Q: The target is a DUF3775 domain-containing protein from Alphaproteobacteria: MDIAVDTVCFIIGKARELVIDERETDDDDDDAPAFASSPEQDELKEFIDTLDESEQAELVALAWIGQGTFTDEDWDEAVETALEEHPKAAAEYLLSLPLLVDDLEAGLEELGLSCDDED

The starting nanobody, numbered sequentially along its chain, is: QVQLVETGGGLVQPGGSLKLSCAASGSISKPANMGWYRQAPGKQRELVATMMLGGKAESEDSVKGRFTISRDNAKNTVYLQMNSLKPEDTAVYYCNAGDLWNPLLEYWGQGTQVTVSS

Backbone model:
């Protein structure tokens, strides 16, 4: 896995903050895309866009493993799939996932990793 | 614009076998999960078996050992091999798929009738 676990954990932390903020404003935001206008969303999207192609594909693969679409035994296939057939940017796709935080955490756990190793 | 087309249903005697097929066509980019549900008259639709894109399969306990799910990812097609059929398996069998790149989208077929009787 080329992406550092600390990088994934940073993304999880930022995404968790976005989920909380959206729940507080979703009732008033019927006409706008959920991720369209938040500076914090734009910052996270741009951070993910700065990762190299392999790291972005690994983020998507982690989310799929957390969802159960692939297993940890399928890591190489999941990464290859994320590289070959992507109708939109990885950041845009990831931020569209309703359970992104849960998916990434579960994906790390399936690989025997976690964000709380220092605790 | 996405179509799931089921085939392979029909009438069979108890103890017999059928193989259901479901192909995804149209604008679905790539199916994430594909599977089978069934609904008997007067009952709720229930999961029979599902298979993830990576090949992990789950099935309901009542069909384990008798039904085998498989899929051909190159053809976006899922299969259900049904052996040792019982009258209780009589139902309309529905194909179901989720979209890999559009996680909120879920697709259903029109269903195929499976009837198990003497």
């Amino acid at each position: 896995m080329d992406i550092a676990v600390d990088t994934v954990c940073f993304i999880i932390g930022k995404a968790r903050e976005l989920v909380i903020d959206e729940r507080e404003t979703d009732d008033d935001d019927d006409d706008a895309p959920a991720f369209a206008s938040s500076p914090e969303q734009d910052e996270l999207k741009e951070f993910i866009d700065t990762l190299d192609e392999s790291e972005q594909a690994e983020l998507v693969a982690l989310a799929w493993i957390g969802q159960g679409t692939f297993t940890d035994e399928d890591w190489d296939e999941a990464v290859e799939t994320a590289l070959e057939e992507h109708p939109k940017a990885a950041a845009e796709y990831l931020l569209s996932l309703p359970l992104l935080v849960d998916d990434l955490e579960a994906g790390l756990e399936e690989l025997g990793l976690s964000c709380d190793d220092e605790d | 614009q996405v179509q799931l087309v089921e085939t392979g249903g029909g009438l069979v005697q108890p103890g017999g076998s059928l193989k259901l097929s479901c192909a995804a066509s149209g604008s679905i980019s790539k199916p994430a999960n594909m599977g089978w549900y069934r609904q008997a008259p007067g009952k709720q639709r229930e999961l029979v078996a599902t298979m993830m894109l990576g090949g992990k399969a789950e099935s309901e306990d009542s069909v384990k050992g008798r039904f085998t799910i498989s899929r051909d990812n190159a053809k976006n097609t899922v299969y259900l091999q049904m052996n040792s059929l019982k009258p209780e398996d009589t139902a309309v069998y529905y194909c179901n798929a989720g979209d890999l790149w559009n996680p909120l989208l879920e697709y259903w077929g029109q269903g195929t009738q499976v009837t198990v009787s003497s």

A: Every structure and outcome here comes from computational prediction, with nothing measured in an experiment.

Q: The first variant changes the nanobody's proline 31 to phenylalanine in CDR1 and leucine 104 to isoleucine in CDR3. Neither original residue has a steady hold on the target. What happens?

A: It gives a predicted gain and becomes the baseline. Neither new side chain makes a lasting contact, and the binder's Leu100 loses a backbone hydrogen bond to target Tyr93, so the contacts don't explain the improvement.

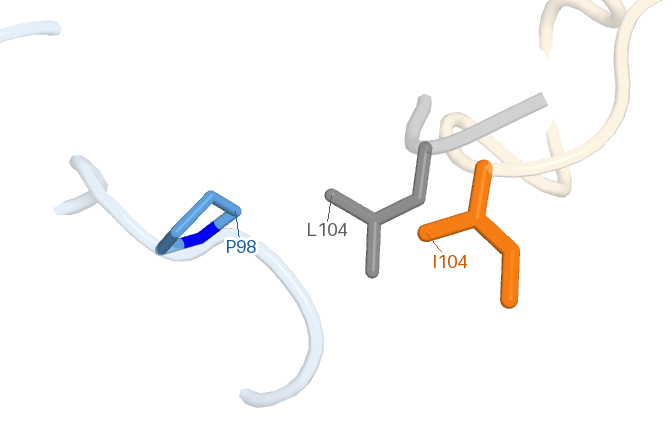
Leucine 104 to isoleucine near target Pro98, with the old side chain gray, the new one orange and the target's residues blue. These views use one predicted model apiece and draw its polar contacts as dashes; the text counts only contacts that most of the models share.

Q: What about alanine 32 to proline with tryptophan 101 to phenylalanine? Ala32 grazes target Thr69, while Trp101 nestles among the target's Val60, Trp64, Ala82, His86, Pro87 and Tyr93.

A: The result is a large predicted loss, with no reliable placement of the nanobody. Phenylalanine's smaller ring may underfill that largely hydrophobic pocket, though proline could also distort CDR1.

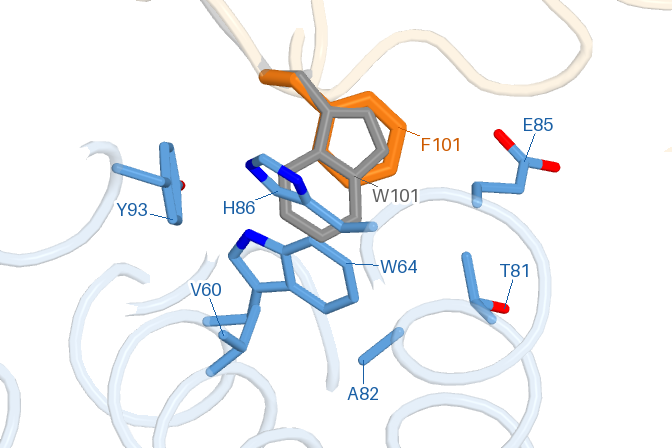
Tryptophan 101 to phenylalanine among target Val60, Trp64, Ala82, His86 and Tyr93.

Q: Suppose tryptophan 101 to phenylalanine comes instead with leucine 53 to asparagine and leucine 100 to methionine. Leu53, in CDR2, rests on target Phe70, and Leu100 on target Trp64.

A: Again the predicted loss is large, and the binding position is uncertain. Three hydrophobic contacts are altered together, which probably spoils the fit, but no one edit can be blamed.

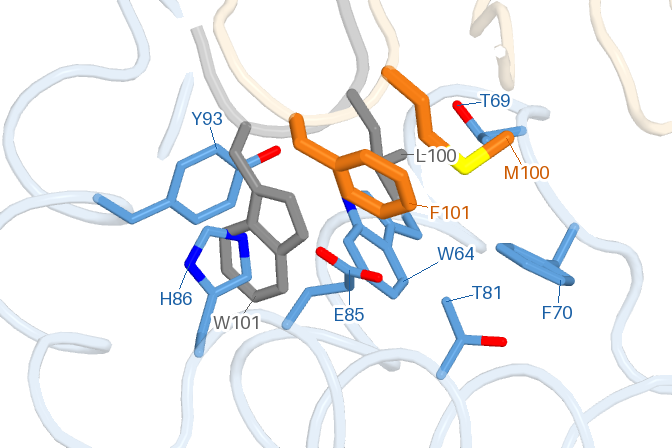
Tryptophan 101 to phenylalanine and leucine 100 to methionine near target Trp64, His86 and Tyr93.

Q: In CDR3, Asn102 hydrogen-bonds to target Lys88, and Ile104 has no regular partner. How do asparagine 102 to threonine and isoleucine 104 to asparagine fare?

A: They bring a predicted gain, and both enter the baseline. Thr102 only brushes Lys88 and Asn104 has no steady contact, but the binder's Pro103 now also meets target Ser96. The loop may settle better, making the old hydrogen bond dispensable.

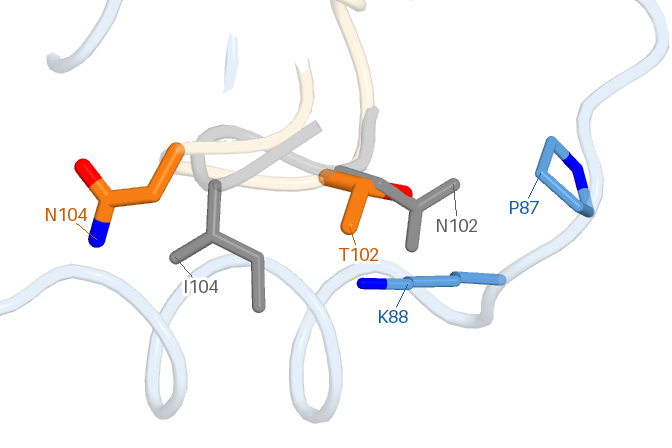
Asparagine 102 to threonine and isoleucine 104 to asparagine, with target Pro87 and Lys88.

Q: Next come isoleucine 28 to leucine, serine 29 to arginine and asparagine 33 to serine, all at CDR1 positions that make no consistent contact. What is the outcome?

A: A predicted gain, so all three are carried forward. Arg29 forms salt bridges with target Glu77 and Glu84 and a hydrogen bond to target Thr81, while the binder's Lys30 gives up its bridge to Glu84. Leu28 and Ser33 stay uninvolved. A long, positive side chain suits this acidic patch, making arginine the likeliest contributor, although it isn't tested alone.

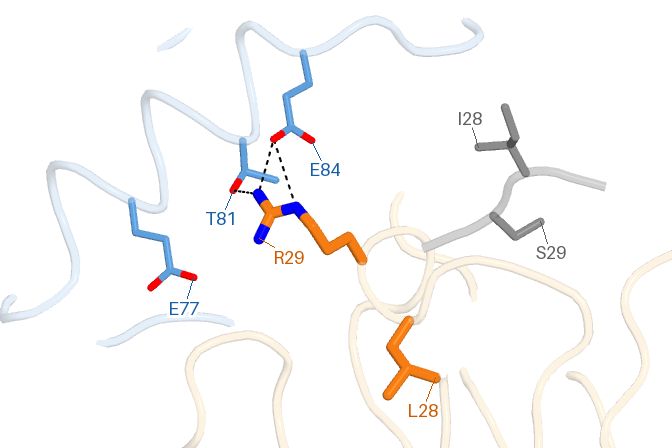
Serine 29 to arginine and isoleucine 28 to leucine by target Glu77, Thr81 and Glu84, with the old binder laid onto the new pose.

Q: Gly54 makes a backbone-to-backbone hydrogen bond with target Thr69, and Pro103 lies against the target's Tyr93, Ser96 and Leu97. What do glycine 54 to leucine and proline 103 to isoleucine do?

A: They cause a large predicted loss, leaving no dependable model of the complex. Leucine may crowd the close backbone approach, and removing proline's ring may loosen CDR3.

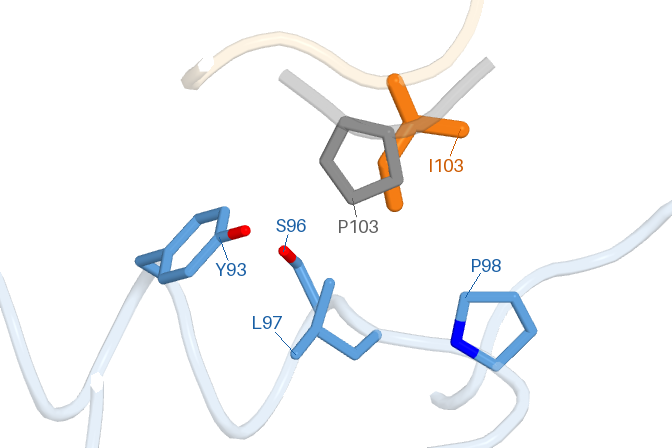
Proline 103 to isoleucine beside target Tyr93, Ser96, Leu97 and Pro98.

Q: Take arginine 29 to leucine, glycine 54 to histidine and leucine 100 to alanine. The old residues engage the target's acidic patch, Thr69 and Trp64, respectively.

A: This variant shows a large predicted loss and finds no convincing orientation. Leucine cannot form salt bridges, histidine adds bulk, and alanine offers Trp64 little surface. Any of these could contribute.

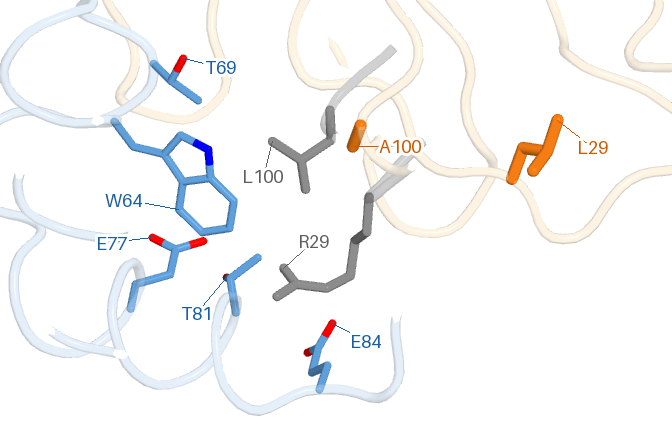
Arginine 29 to leucine and leucine 100 to alanine, overlaid on the earlier pose near target Trp64, Glu77 and Glu84.

Q: How about lysine 30 to glycine with leucine 100 to arginine? Lys30 just reaches target Glu85, and Leu100 sits on target Trp64.

A: That is a large predicted loss too. Gly30 makes no steady contact, while Arg100 still leans on Trp64 and adds a salt bridge to target Glu84. Elsewhere, the binder's Pro103 trades target Tyr93 for Pro98, Arg29 loses target Glu77, and Trp101 loses target Ala82. The new bridge seems to come at the expense of the surrounding fit, though glycine's flexibility may matter as well.

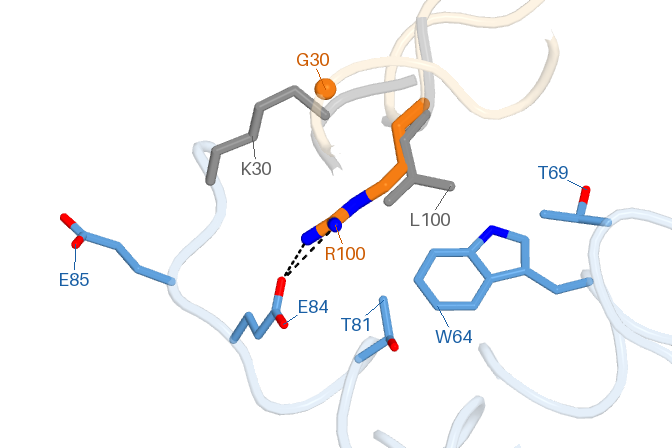
Leucine 100 to arginine and lysine 30 to glycine near target Trp64, Glu84 and Glu85.

Q: And leucine 53 to asparagine with leucine 100 to valine, where the leucines touch target Phe70 and Trp64?

A: A large predicted loss follows, with the docking unresolved. Polar asparagine is probably a poor partner for Phe70, and the shorter valine may not reach Trp64 well.

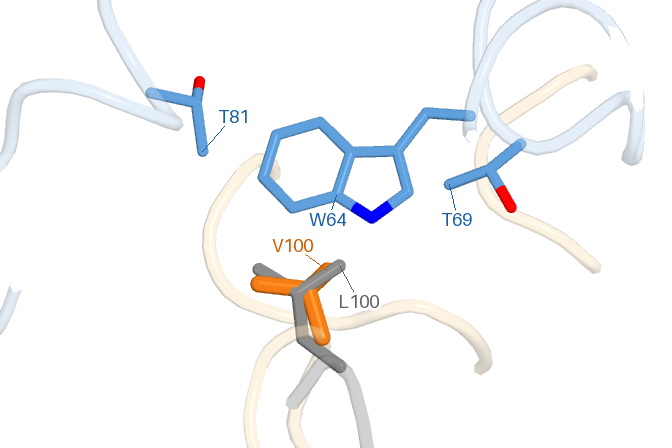
Leucine 100 to valine near target Trp64, Thr69 and Thr81.

Q: Another variant pairs arginine 29 to threonine with leucine 100 to arginine. Arg29 bridges target Glu77 and Glu84, and Leu100 covers part of target Trp64. What then?

A: The pair produces a large predicted loss and no trustworthy pose. Threonine is short and uncharged, and an arginine at position 100 apparently cannot stand in for the one removed.

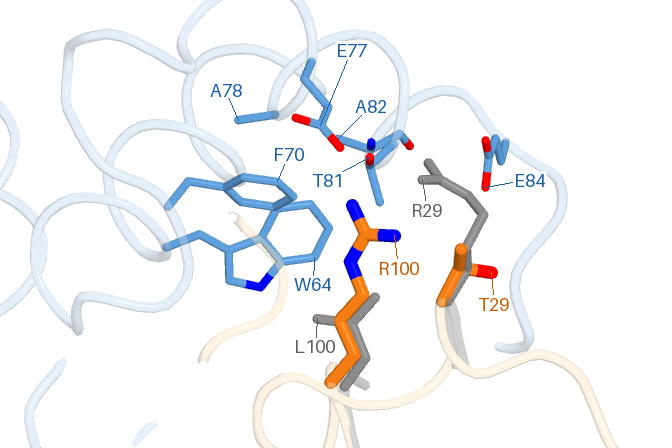
Arginine 29 to threonine and leucine 100 to arginine, overlaid on the earlier pose near target Trp64, Glu77 and Glu84.

Q: Consider methionine 52 to asparagine, glycine 54 to arginine and tryptophan 101 to phenylalanine. Met52 lies over target Gly68 and Thr69, and Gly54 bonds to Thr69. Trp101 fills its pocket and, in this baseline, has a backbone hydrogen bond to target Lys88.

A: The predicted loss is large, and no clear binding mode emerges. Both CDR2's close fit and the pocket's filling may suffer, so the individual effects stay unknown.

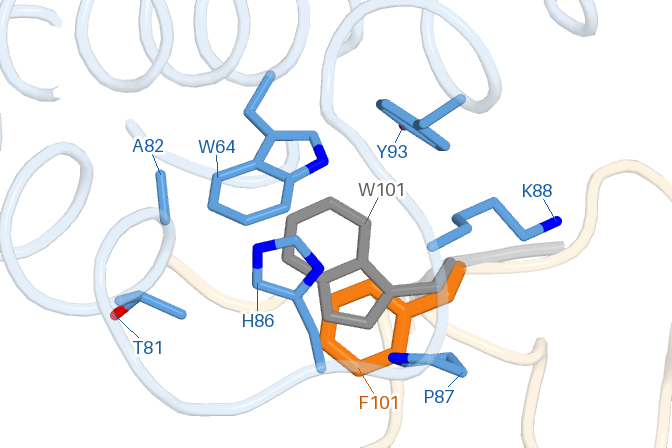
Tryptophan 101 to phenylalanine, overlaid on the earlier pose among target Trp64, His86, Lys88 and Tyr93.

Q: What comes of tryptophan 101 to isoleucine and proline 103 to methionine? These replace the pocket residue and the ring lying on target Tyr93, Ser96 and Leu97.

A: They lead to a large predicted loss. Ile101 reaches only the target's His86 and Tyr93, and Met103 its Leu97 and Pro98. The binder's Arg29 loses all its partners, with Lys30 taking over target Glu84. Hydrophobicity alone appears insufficient: tryptophan's broad ring may help position the whole nanobody.

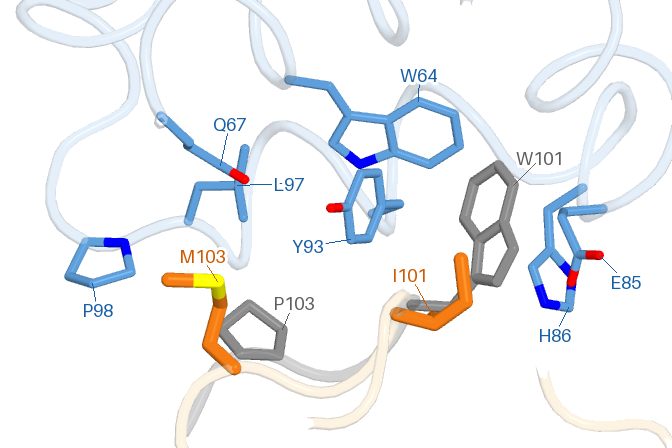
Tryptophan 101 to isoleucine and proline 103 to methionine near target His86, Tyr93, Leu97 and Pro98.

Q: Leucine 28 to isoleucine, arginine 29 to serine and threonine 102 to asparagine restore three starting residues. Leu28 has no steady partner, Arg29 holds the acidic patch, and Thr102 skims target Lys88. How does that compare?

A: It amounts to a large predicted loss. Asn102 regains its hydrogen bond to Lys88, but Ile28 and Ser29 make no lasting contacts. This suggests that Arg29's salt bridges and hydrogen bond are worth more than the recovered bond.

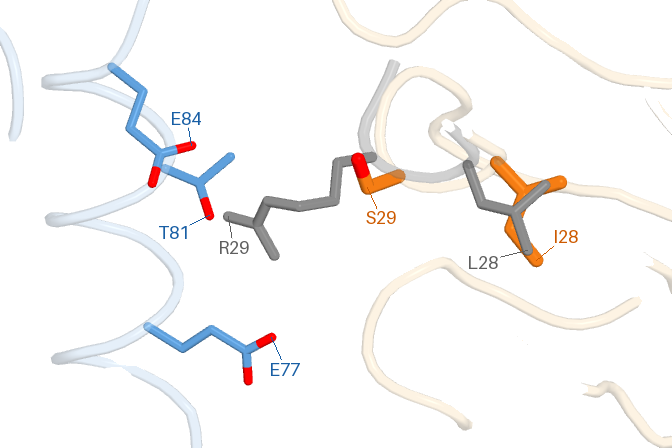
Arginine 29 to serine and leucine 28 to isoleucine by target Glu77, Thr81 and Glu84.

Q: What if leucine 53 to asparagine joins leucine 100 to arginine, at the contacts with target Phe70 and Trp64?

A: The variant takes a large predicted loss and cannot be placed with confidence. Both aromatic residues presumably prefer a nonpolar neighbor of about leucine's size.

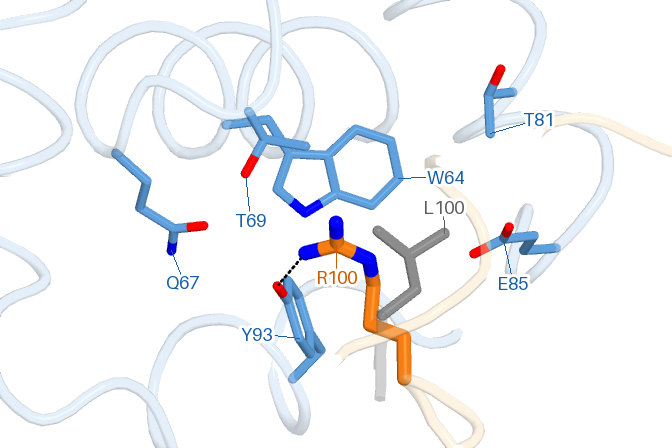
Leucine 100 to arginine near target Trp64, Gln67, Glu85 and Tyr93.

Q: Now leucine 53 to tyrosine and proline 103 to tyrosine. The leucine meets target Phe70, and the proline meets target Tyr93, Ser96 and Leu97.

A: This is a predicted loss, though a less severe one. Tyr53 keeps Phe70 and also touches and hydrogen-bonds to target Glu77, while Tyr103 contacts only target Pro98. The binder's Lys30 and Trp101 pick up target Glu85, but Arg29 loses both salt bridges and its hydrogen bond. The larger rings may shift the nanobody, and Tyr53 may compete with Arg29 for Glu77.

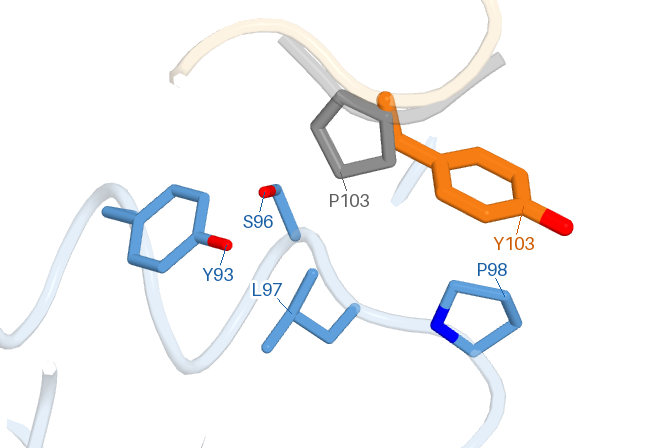
Proline 103 to tyrosine beside target Tyr93, Ser96, Leu97 and Pro98.

Q: How do leucine 53 to tryptophan and glycine 54 to tyrosine do, where CDR2 meets target Phe70 and the backbone of Thr69?

A: They give a large predicted loss, with the arrangement of the complex in doubt. Two adjacent bulky rings may keep the backbones too far apart to bond.

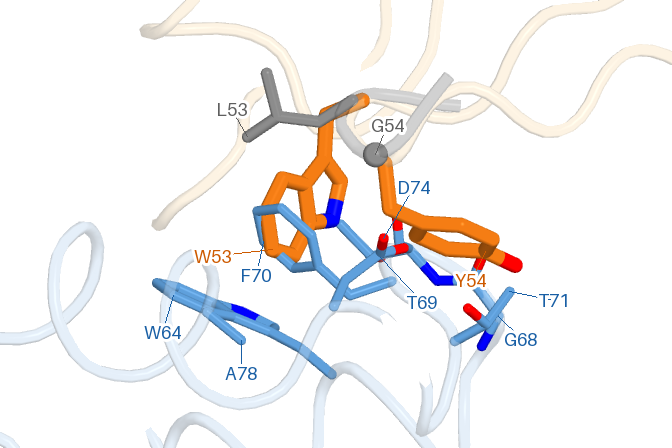
Leucine 53 to tryptophan and glycine 54 to tyrosine, overlaid on the earlier pose near target Thr69, Phe70 and Asp74.

Q: What about arginine 29 to alanine, glycine 54 to alanine and asparagine 104 to aspartate? Arg29 pairs with target Glu77 and Glu84, Gly54 bonds to target Thr69, and Asn104 lightly touches target Pro98.

A: The outcome is a large predicted loss. Ala54 keeps the backbone bond and adds contact with target Phe70, so a methyl group seems to fit. Ala29 and Asp104 have no steady partners. The binder's Lys30 picks up target Glu84, but Trp101 loses its bond to target Lys88, and Pro103 loses target Ser96. Removing arginine and adding negative charge against an acidic target are the likelier causes.

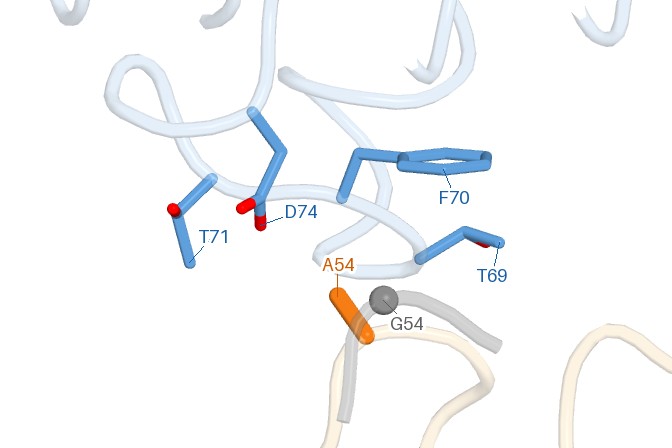
Glycine 54 to alanine near target Thr69, Phe70, Thr71 and Asp74.

Q: Which design is best overall?

A: The baseline that introduces Arg29, with a large predicted gain over the start and a confidently modelled interface. It also carries Leu28, Phe31, Ser33, Thr102 and Asn104: QVQLVETGGGLVQPGGSLKLSCAASGSLRKFASMGWYRQAPGKQRELVATMMLGGKAESEDSVKGRFTISRDNAKNTVYLQMNSLKPEDTAVYYCNAGDLWTPNLEYWGQGTQVTVSS

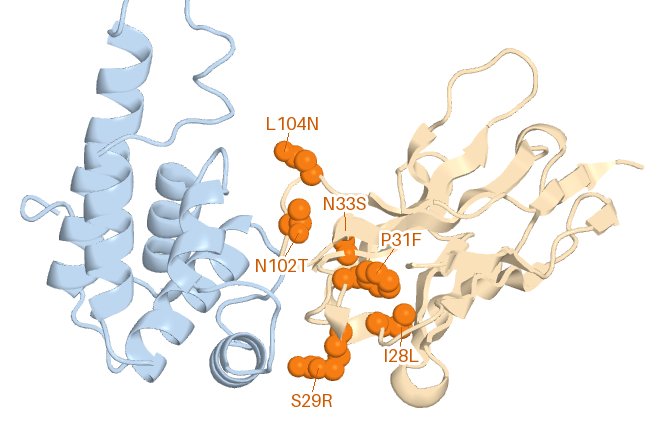
The final complex, with the target pale blue, the binder pale orange and side chains that differ from the start as orange spheres.

Q: What does this target want from a binder?

A: The predictions favor a hydrophobic CDR3 anchor. Trp101 fills the target pocket of Val60, Trp64, Ala82, His86, Pro87 and Tyr93, flanked by Leu100 on target Trp64 and compact Pro103 on target Tyr93, Ser96 and Leu97. In CDR2, they favor nonpolar Met52 and Leu53 along target Gly68 to Phe70, and a tiny residue at 54 for the backbone bond to Thr69. In CDR1, they favor a long, positive Arg29 spanning target Glu77, Thr81 and Glu84.

They disfavor shrinking Trp101, removing Arg29's charge, replacing Leu100 or Pro103, putting asparagine at 53 and adding bulk at 54. New polar contacts don't appear to pay when they displace established ones. Since every variant combines edits, each preference for a single position remains an inference.